The target is the regulatory protein RecX from Acidithiobacillus.

Target sequence: MTTERSDPTALALRLLARREYGRRELGDKLLRAGCDAGDVALALDALAAAGYQDDARYVEMLTRTRVRQGHGPLRLRQDLQRAGIEVGADPEIDWLQQAQAVCRKRFGNTPPADARDYARRARFLAGRGFTGETIRQVLGAGRERDFAAD

Starting nanobody, numbered sequentially along the chain: EVQLLESGGGEVQPGGSLRLSCAASGFTLSSYRMSWYRQAPGKQREWVSVIFQKGLTLYAESVKGRFTISRDNAKNTLYLQMSSLRAEDTAVYYCVRKGGGGLDPDDDGDDYWGQGTLVTVKP

The predicted pose of the binder on its target:
Amino acid sequence: MTTERSDPTALALRLLARREYGRRELGDKLLRAGCDAGDVALALDALAAAGYQDDARYVEMLTRTRVRQGHGPLRLRQDLQRAGIEVGADPEIDWLQQAQAVCRKRFGNTPPADARDYARRARFLAGRGFTGETIRQVLGAGRERDFAAD
Amino acid sequence: EVQLLESGGGEVQPGGSLRLSCAASGFTLSSYRMSWYRQAPGKQREWVSVIFQKGLTLYAESVKGRFTISRDNAKNTLYLQMSSLRAEDTAVYYCVRKGGGGLDPDDDGDDYWGQGTLVTVKP
Repeated sequence: MTTERSDPTALALRLLARREYGRRELGDKLLRAGCDAGDVALALDALAAAGYQDDARYVEMLTRTRVRQGHGPLRLRQDLQRAGIEVGADPEIDWLQQAQAVCRKRFGNTPPADARDYARRARFLAGRGFTGETIRQVLGAGRERDFAAD
Repeated sequence: EVQLLESGGGEVQPGGSLRLSCAASGFTLSSYRMSWYRQAPGKQREWVSVIFQKGLTLYAESVKGRFTISRDNAKNTLYLQMSSLRAEDTAVYYCVRKGGGGLDPDDDGDDYWGQGTLVTVKP
């Protein structure tokens, strides 16, 4: 009897040669490639034990990339959930400082001119994945109401 | 600052050998997957080889048995030993530090590329 099933270890190493993967994402790719689910589980365990796949290393690399791209913690959380990372990272990121830098790059050093400008900037920062609390700190808590009085 | 500086390219006869070097700075070489890529004139770039953080090596079928990737962690330097060179190996060879991203369709990952070194195998 001839077996034509894909070798999940060989496929996984080819994928890992190109970039880091979280365990869940790598497993899903192997399943979609037609590998047997039991063989995939054994391969992932072996690759993680040997250090070729490592969720912690993946989290570190992804965090650095998303920060460099100007994203906030909600975007990073979403990415990690999609990759199936079960252990939450506690990155030492000053998300307020990050949001301030992103805001300065896009809008300059001038404060929002009015409530409409405040809302525009808030939507931009929310789209990058910053929290409402951080956005309010960047743009000035309560200043939305101040501009409305103008 | 991340820097990758390739050297060792040149002209060689078919069947000859060259050793490419890639001096890395701004990061610890063994903390990343390190790769060689090449691009022949008018062609898309092609993966050649990788060395993983733990030392496992993989090769493209076109170079397997002829090329050897290695590193010297004390010198923070990546190498590609090329032997039995053929005309089709003529290309610019790039040292690449492989990134970890790529969950987003618009994200090519965080790869860092050297400027390349030209290898010419005479016809």

All structures and binding effects described here are computed by a model rather than measured.

## Step 1: R33L+K98D

The binder's R33, in CDR1, hydrogen-bonds to the target backbone from L16 through R19, and its K98, in CDR3, bonds to the backbone of target R18. What happens with R33L+K98D?

Predicted affinity falls sharply, and the starting design remains the current lead. The model cannot place the variant reliably. Neither new side chain can donate a hydrogen bond to a backbone carbonyl, which may explain the loss, though the two effects cannot be separated.

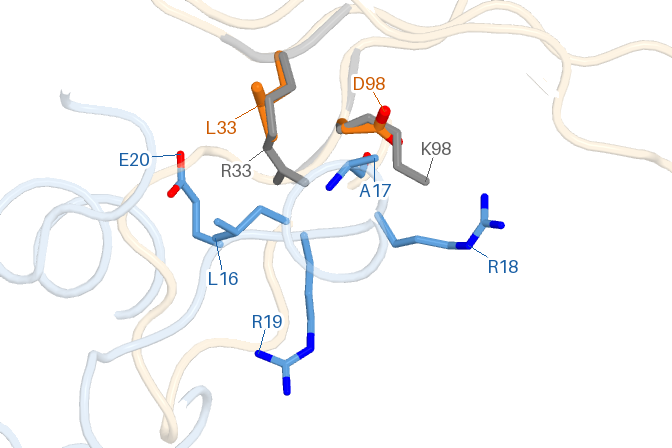
R33L+K98D laid onto the earlier pose near target L16 to E20, with old side chains gray, new ones orange and target residues blue. Here and below, any dashes link polar atoms that lie close in one sampled model; the description keeps to bonds found in a majority of the models.

## Step 2: L103Y

In CDR3, L103 rests against target E25, Y58, D79 and A83. How does L103Y fare?

The variant is a much poorer predicted binder, with no dependable pose, and is dropped. In this version of the binder, the loop may be unable to accommodate a longer, more rigid side chain.

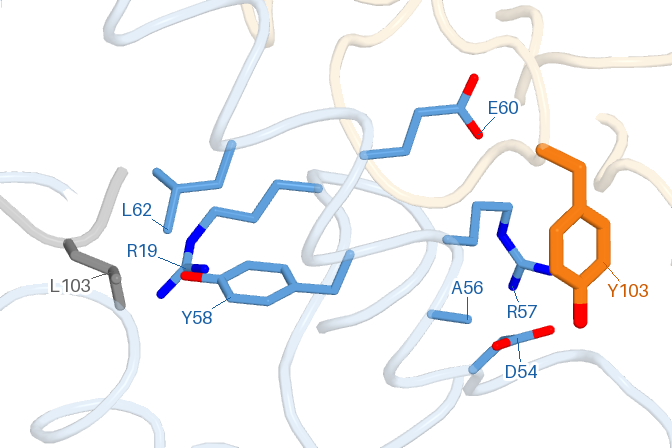
L103Y laid onto the earlier pose, with target residues including R19, R57, Y58 and L62.

## Step 3: G109Y

The binder's G109, also in CDR3, has no lasting contact with RecX. What does G109Y do?

Computed binding goes up, and the variant becomes the current lead. Y109 lies against target R19. Elsewhere, the backbone of binder G102 bonds to target Y58, and binder D104 gains salt bridges to target R66 and R82, although binder R33 loses its bond to the R19 backbone. The ring probably adds contact surface and may steady a flexible loop.

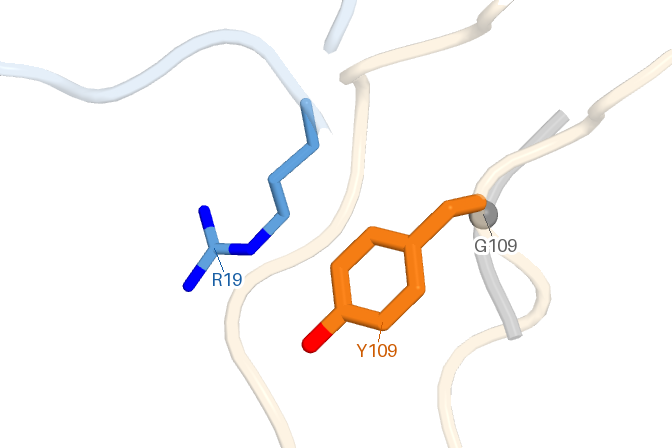
G109Y beside target R19.

## Step 4: R33Y+G101W

Binder R33 now bonds to the backbone of target L16 and A17, touches R19 and forms a salt bridge with E20. The backbone of binder G101 bonds to target T65. What follows from R33Y+G101W?

By the model, this variant is far less likely to bind, so the current lead stays. No reliable pose emerges. Tyrosine lacks arginine's charge and tryptophan may crowd the loop; either could be responsible.

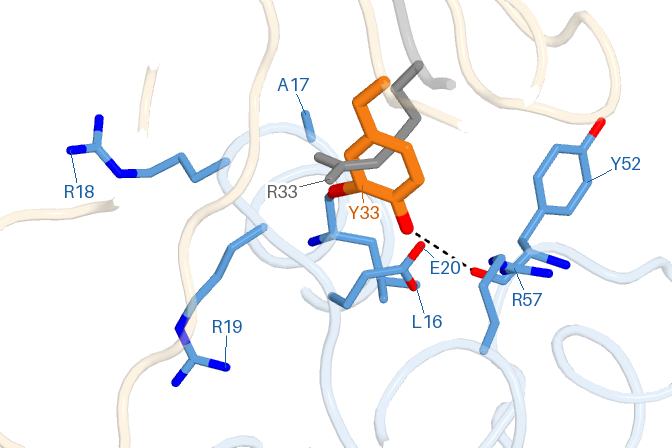
R33Y with target L16 to E20, Y52 and R57.

## Step 5: G101R

With R33 left in place, what does G101R do to the binder glycine whose backbone bonds to target T65?

It is predicted to impair binding severely and is discarded. There is no trustworthy pose to inspect, but the position may need glycine's small size or flexibility. A positive charge could also be unwelcome on this arginine-rich target surface.

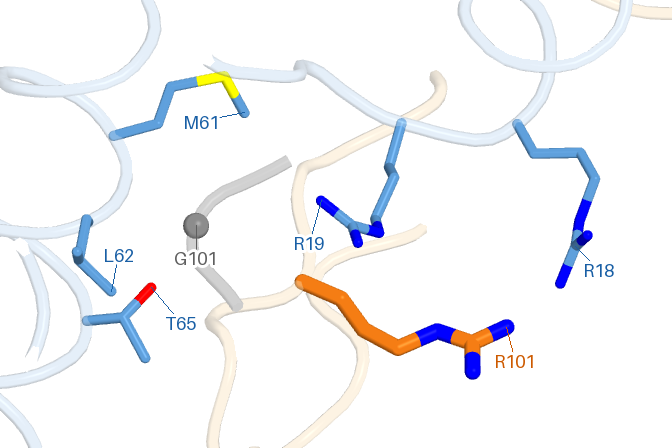
G101R with target R18, R19, M61, L62 and T65.

## Step 6: T57E+P105D

Neither T57 in CDR2 nor P105 in CDR3 touches the target consistently. Does T57E+P105D change anything?

Predicted affinity rises, and both mutations join the current lead. D105 forms a salt bridge with target R82, while E57 finds no steady partner. Binder D104 trades target R66, R75 and R82 for R19 and K29, also coming near the like-charged E25. An acidic loop plausibly suits these basic residues, but neither mutation is tested alone.

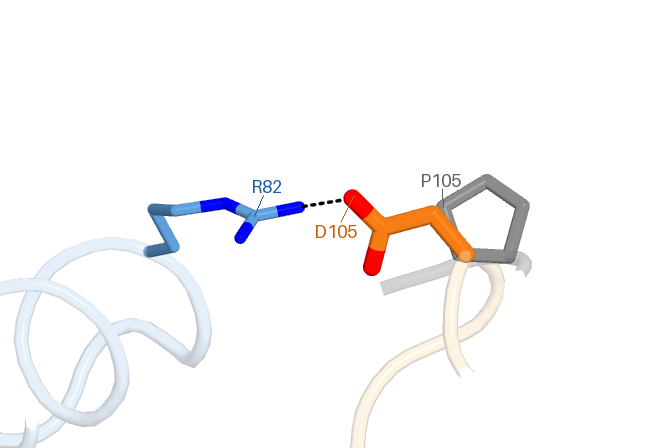
P105D beside target R82.

## Step 7: D104E

Binder D104 pairs with target R19 and K29 and sits close to E25. What is the effect of lengthening it with D104E?

Computed binding is essentially unchanged, and the current lead keeps D104. Glutamate retains the bridge to K29 and stays near E25, but no longer pairs with R19. That particular bridge seems to matter little.

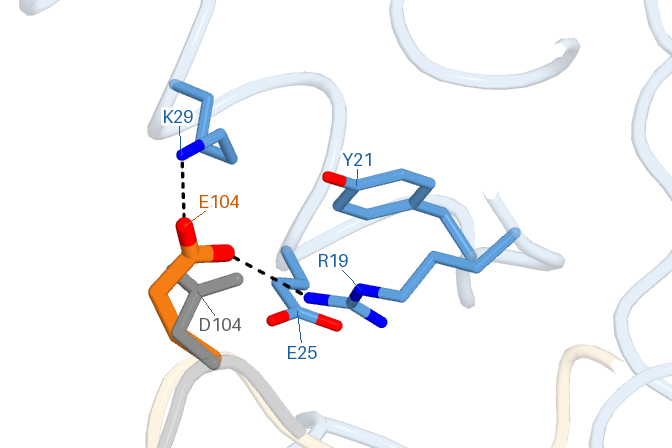
D104E with target R19, Y21, E25 and K29.

## Step 8: D110A

In CDR3, D110 lies against target R68 and forms a salt bridge with it. How does the design respond to D110A?

Predicted affinity holds about level, and the mutation is not adopted. A110 has no steady contact, while other interactions rearrange: binder W47 meets target A17 and binder G100 bonds to target T65, as binder G102 loses its backbone bonds. Such exchanges may offset the missing bridge, or an exposed bridge may simply be worth little.

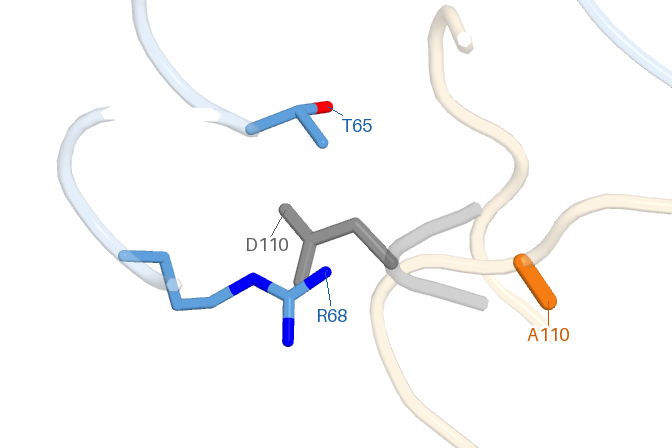
D110A with target T65 and R68.

## Step 9: Q53P

In CDR2, Q53 hydrogen-bonds to target E20 and leans on R57. What comes of Q53P?

Computed binding goes down steeply, leaving the current lead as it is. P53 makes no lasting contact, and the binder also loses hydrogen bonds from Y32 to target R64 and from G102 to target Y58. Proline cannot replace glutamine's hydrogen bond, and in this setting nothing appears to compensate.

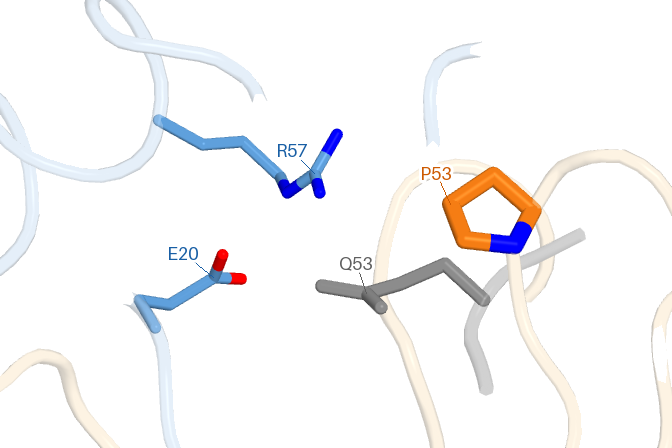
Q53P with target E20 and R57.

## Step 10: Q53P+L56A+L103Y+D107G

Binder Q53 contacts target E20 and R57, L56 touches target L13 and Y52, and L103 rests on target D79, R82 and A83. Binder D107 has no steady partner. What does Q53P+L56A+L103Y+D107G produce?

The combination is a better predicted binder and becomes the current lead. The binder settles into a shifted pose, with P53 against target R57, A56 against target Y52, and G107 free of steady contact. Y103 nestles among target R24, E25 and R82, hydrogen-bonds to D28, and bonds through its backbone to Y58. Framework W47 also engages target A17.

Q53P and L103Y are each strongly unfavorable alone, so their value evidently depends on context. Perhaps the smaller residues at 56 and 107 permit a pose that suits them, but no single mutation can take the credit.

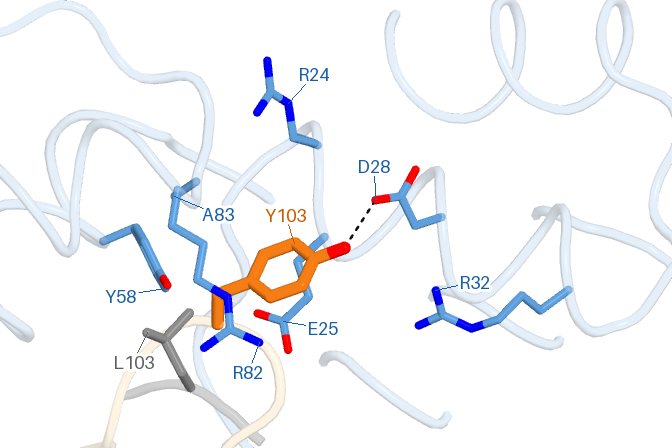
L103Y with target residues including R24, E25, D28, Y58 and R82.

## Step 11: G100F

The backbone of binder G100 hydrogen-bonds to target T65. What happens when G100F adds a ring?

Predicted affinity falls, and glycine stays. F100 touches target R19, E20, Y58, M61 and L62, but binder R33 loses its bond to the target R19 backbone, and binder Y103 parts from target R24. The added side chain seems to win its contacts at the expense of existing ones.

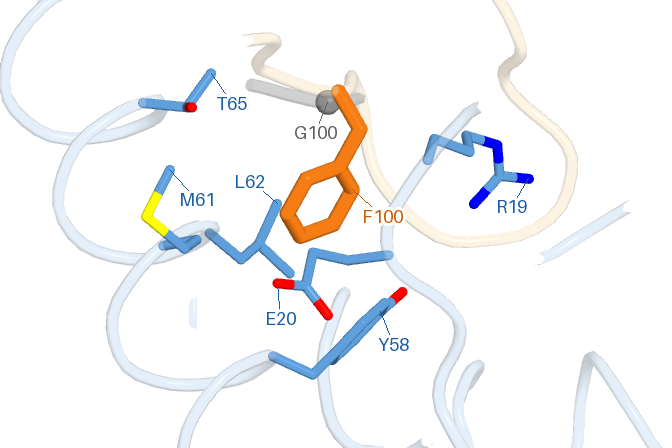
G100F with target R19, E20, Y58, M61, L62 and T65.

## Step 12: A56L+E57T+L58A+D105P

Binder A56 rests on target Y52, which E57 only grazes, while L58 covers target L13, A17 and Y52. Binder D105 now just brushes target R19 and E25. How does A56L+E57T+L58A+D105P compare?

It is a far poorer predicted binder, lacks a dependable pose, and is set aside. Three mutations restore starting residues, whereas L58A strips a side chain from a hydrophobic patch. That makes L58A a plausible cause, though the reversions may contribute.

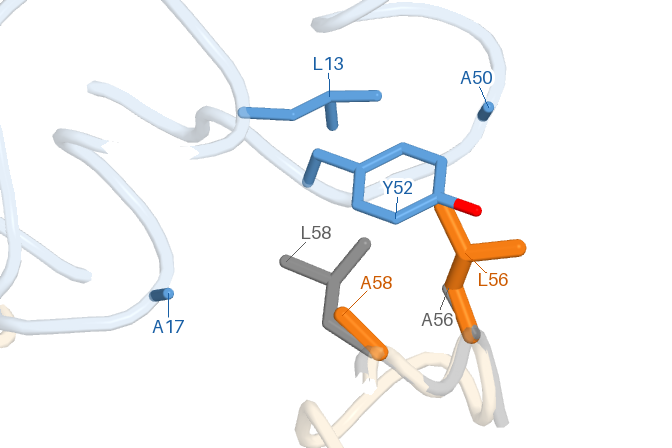
L58A+A56L laid onto the earlier pose, with target L13, A17, A50 and Y52.

## Step 13: R33Q+V50L+F52A+Y109S

Binder R33 bonds to the backbone of target L16, A17 and R19. Binder V50 skims target A17, F52 meets target Y52, and Y109 now lies on target T65. What is the result of R33Q+V50L+F52A+Y109S?

The set is predicted to impair binding greatly and is not kept. Q33 touches target E20 without arginine's backbone bonds, and L50, A52 and S109 make only glancing contact with target L16, G51 and R19, respectively. Losing those bonds along with two aromatic rings probably leaves too little to hold the interface.

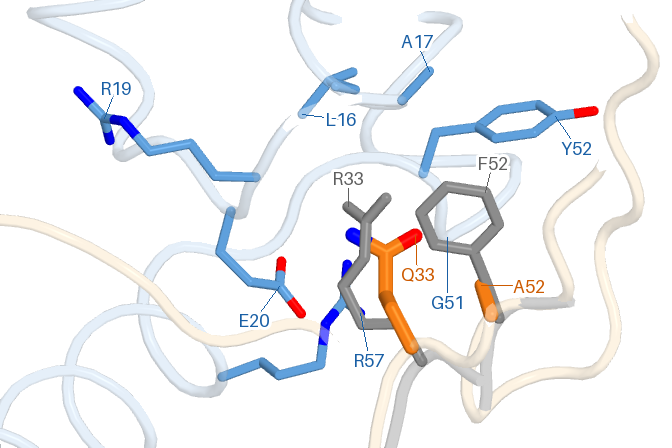
R33Q+F52A with target residues including L16, A17, R19, E20 and Y52.

## Step 14: G99L+G100V+G101N+D106E

In CDR3, G99 lightly touches target R19 and M61, the backbones of G100 and G101 bond to target T65 and R66, and D106 forms a salt bridge with target R19. Where does G99L+G100V+G101N+D106E take the design?

The model finds it much less likely to bind and settles on no clear pose, so the current lead stands. The glycine run may let the loop bend close to the target helix in a way that side chains obstruct. The share due to D106E is unknown.

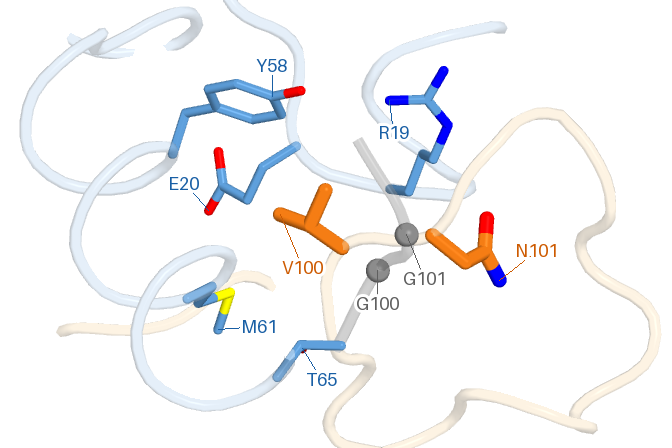
G100V+G101N with target R19, E20, Y58, M61 and T65.

## Step 15: G100S

Binder G100 reaches target T65 through a backbone hydrogen bond. What does a small polar side chain do here, in G100S?

Computed binding goes down, and the mutation is rejected. S100 keeps the T65 bond and adds one to the backbone of target E20. However, binder R33 loses its bond to target R19, as with G100F, and binder D110 loses a salt bridge to target R64. Even a small side chain here seems to disturb the surrounding fit.

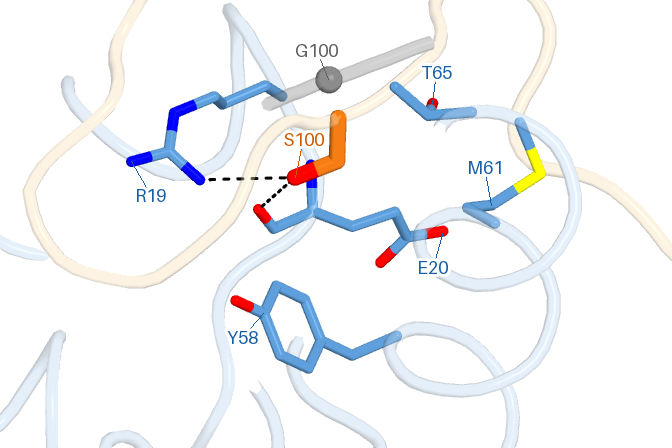
G100S with target R19, E20, Y58, M61 and T65.

## Step 16: G100P+D105E

Binder G100 bonds to target T65, while D105 sits at the fringe of target R19 and E25. How does G100P+D105E turn out?

Predicted affinity falls a long way, and neither mutation is carried forward. The binder moves: P100 touches target M61 and makes a backbone bond with E20 in place of T65, E105 has no steady contact, and W47 loses its bond to target A17. Proline may force a different loop shape, consistent with a preference for glycine, though it is not isolated here.

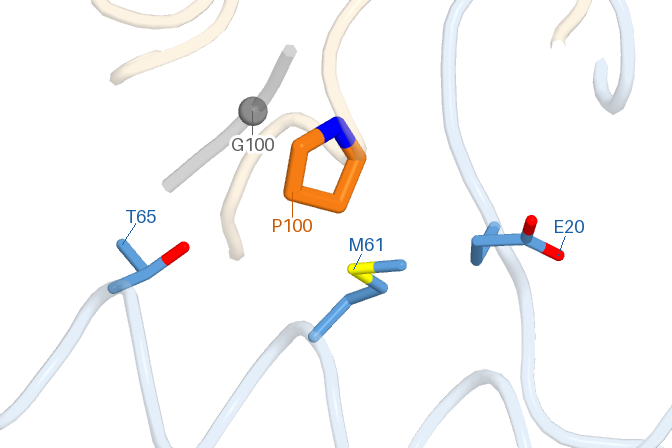
G100P with target E20, M61 and T65, the old binder laid onto the new pose.

## Step 17: E57L

In CDR2, E57 makes only faint contact with target Y52. Does E57L, exchanging an acid for a hydrophobic residue, matter?

The variant is about as likely to bind, by the model, and the current lead retains E57. L57 is just as marginal against Y52, and binder Y112 stops packing against target R68. Position 57 probably lies too far toward the edge for its chemistry to count for much.

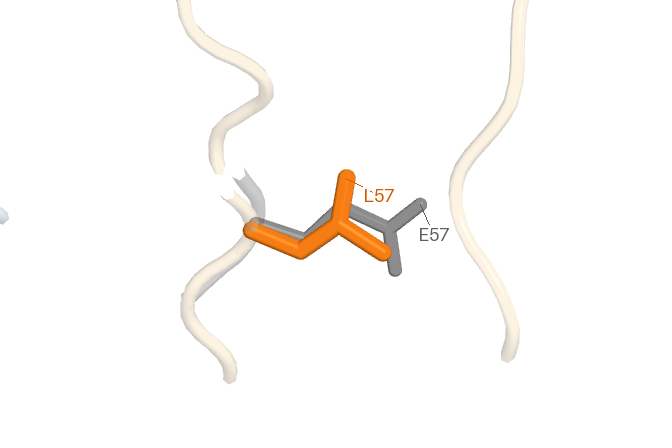
E57L, with no target residue close enough to be drawn.

## Step 18: P53Q+Y112L

Binder P53 sits against target R57, and Y112, in CDR3, both lies along target R68 and hydrogen-bonds to it. What does P53Q+Y112L bring?

Computed binding goes down sharply, so the current lead is unchanged. Q53 still touches R57, but L112 has no steady contact. The pose moves, and binder W47 and L58 come away from target A17. Glutamine may favor a different orientation, or losing tyrosine may release CDR3; this step cannot distinguish the two.

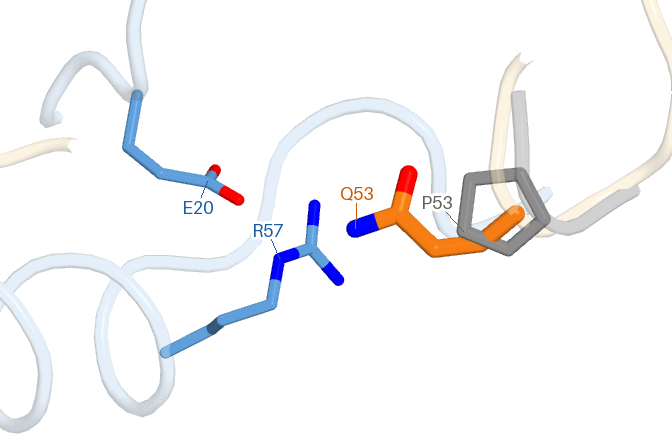
P53Q with target E20 and R57, the old binder laid onto the new pose.

## What RecX wants from a binder

The best design is the one from step 10, carrying Q53P+L56A+T57E+L103Y+P105D+D107G+G109Y. It is a far better predicted binder than the start, with a confidently modelled interface.

Its sequence is: EVQLLESGGGEVQPGGSLRLSCAASGFTLSSYRMSWYRQAPGKQREWVSVIFPKGAELYAESVKGRFTISRDNAKNTLYLQMSSLRAEDTAVYYCVRKGGGGYDDDGDYDDYWGQGTLVTVKP

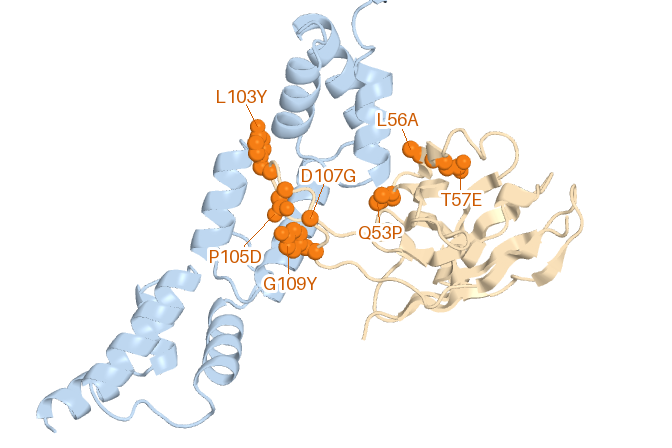
The whole final complex, with the target pale blue, the binder pale orange and side chains that differ from the start as orange spheres.

The predictions favor a binder with arginine at 33, donating hydrogen bonds to the backbone of target L16, A17 and R19. They also favor large hydrophobic residues at binder positions 47, 52 and 58, over target L13, A17 and Y52, and tyrosine at 112 against target R68. This evidence comes from contacts and grouped mutations.

Single mutations give firmer support to glycine at binder positions 100 and 101, whose backbones reach target T65 and R66, and to tyrosine at 109. Acidic CDR3 residues complement the target's arginines, although D104E and D110A change little when tried, as does E57L in CDR2. Binder P53 and Y103 are favored only in the combination that includes A56 and G107.

The predictions argue against adding side chains to the glycine run, removing R33 or trimming F52 and L58, and against assuming that more contacts mean a better fit.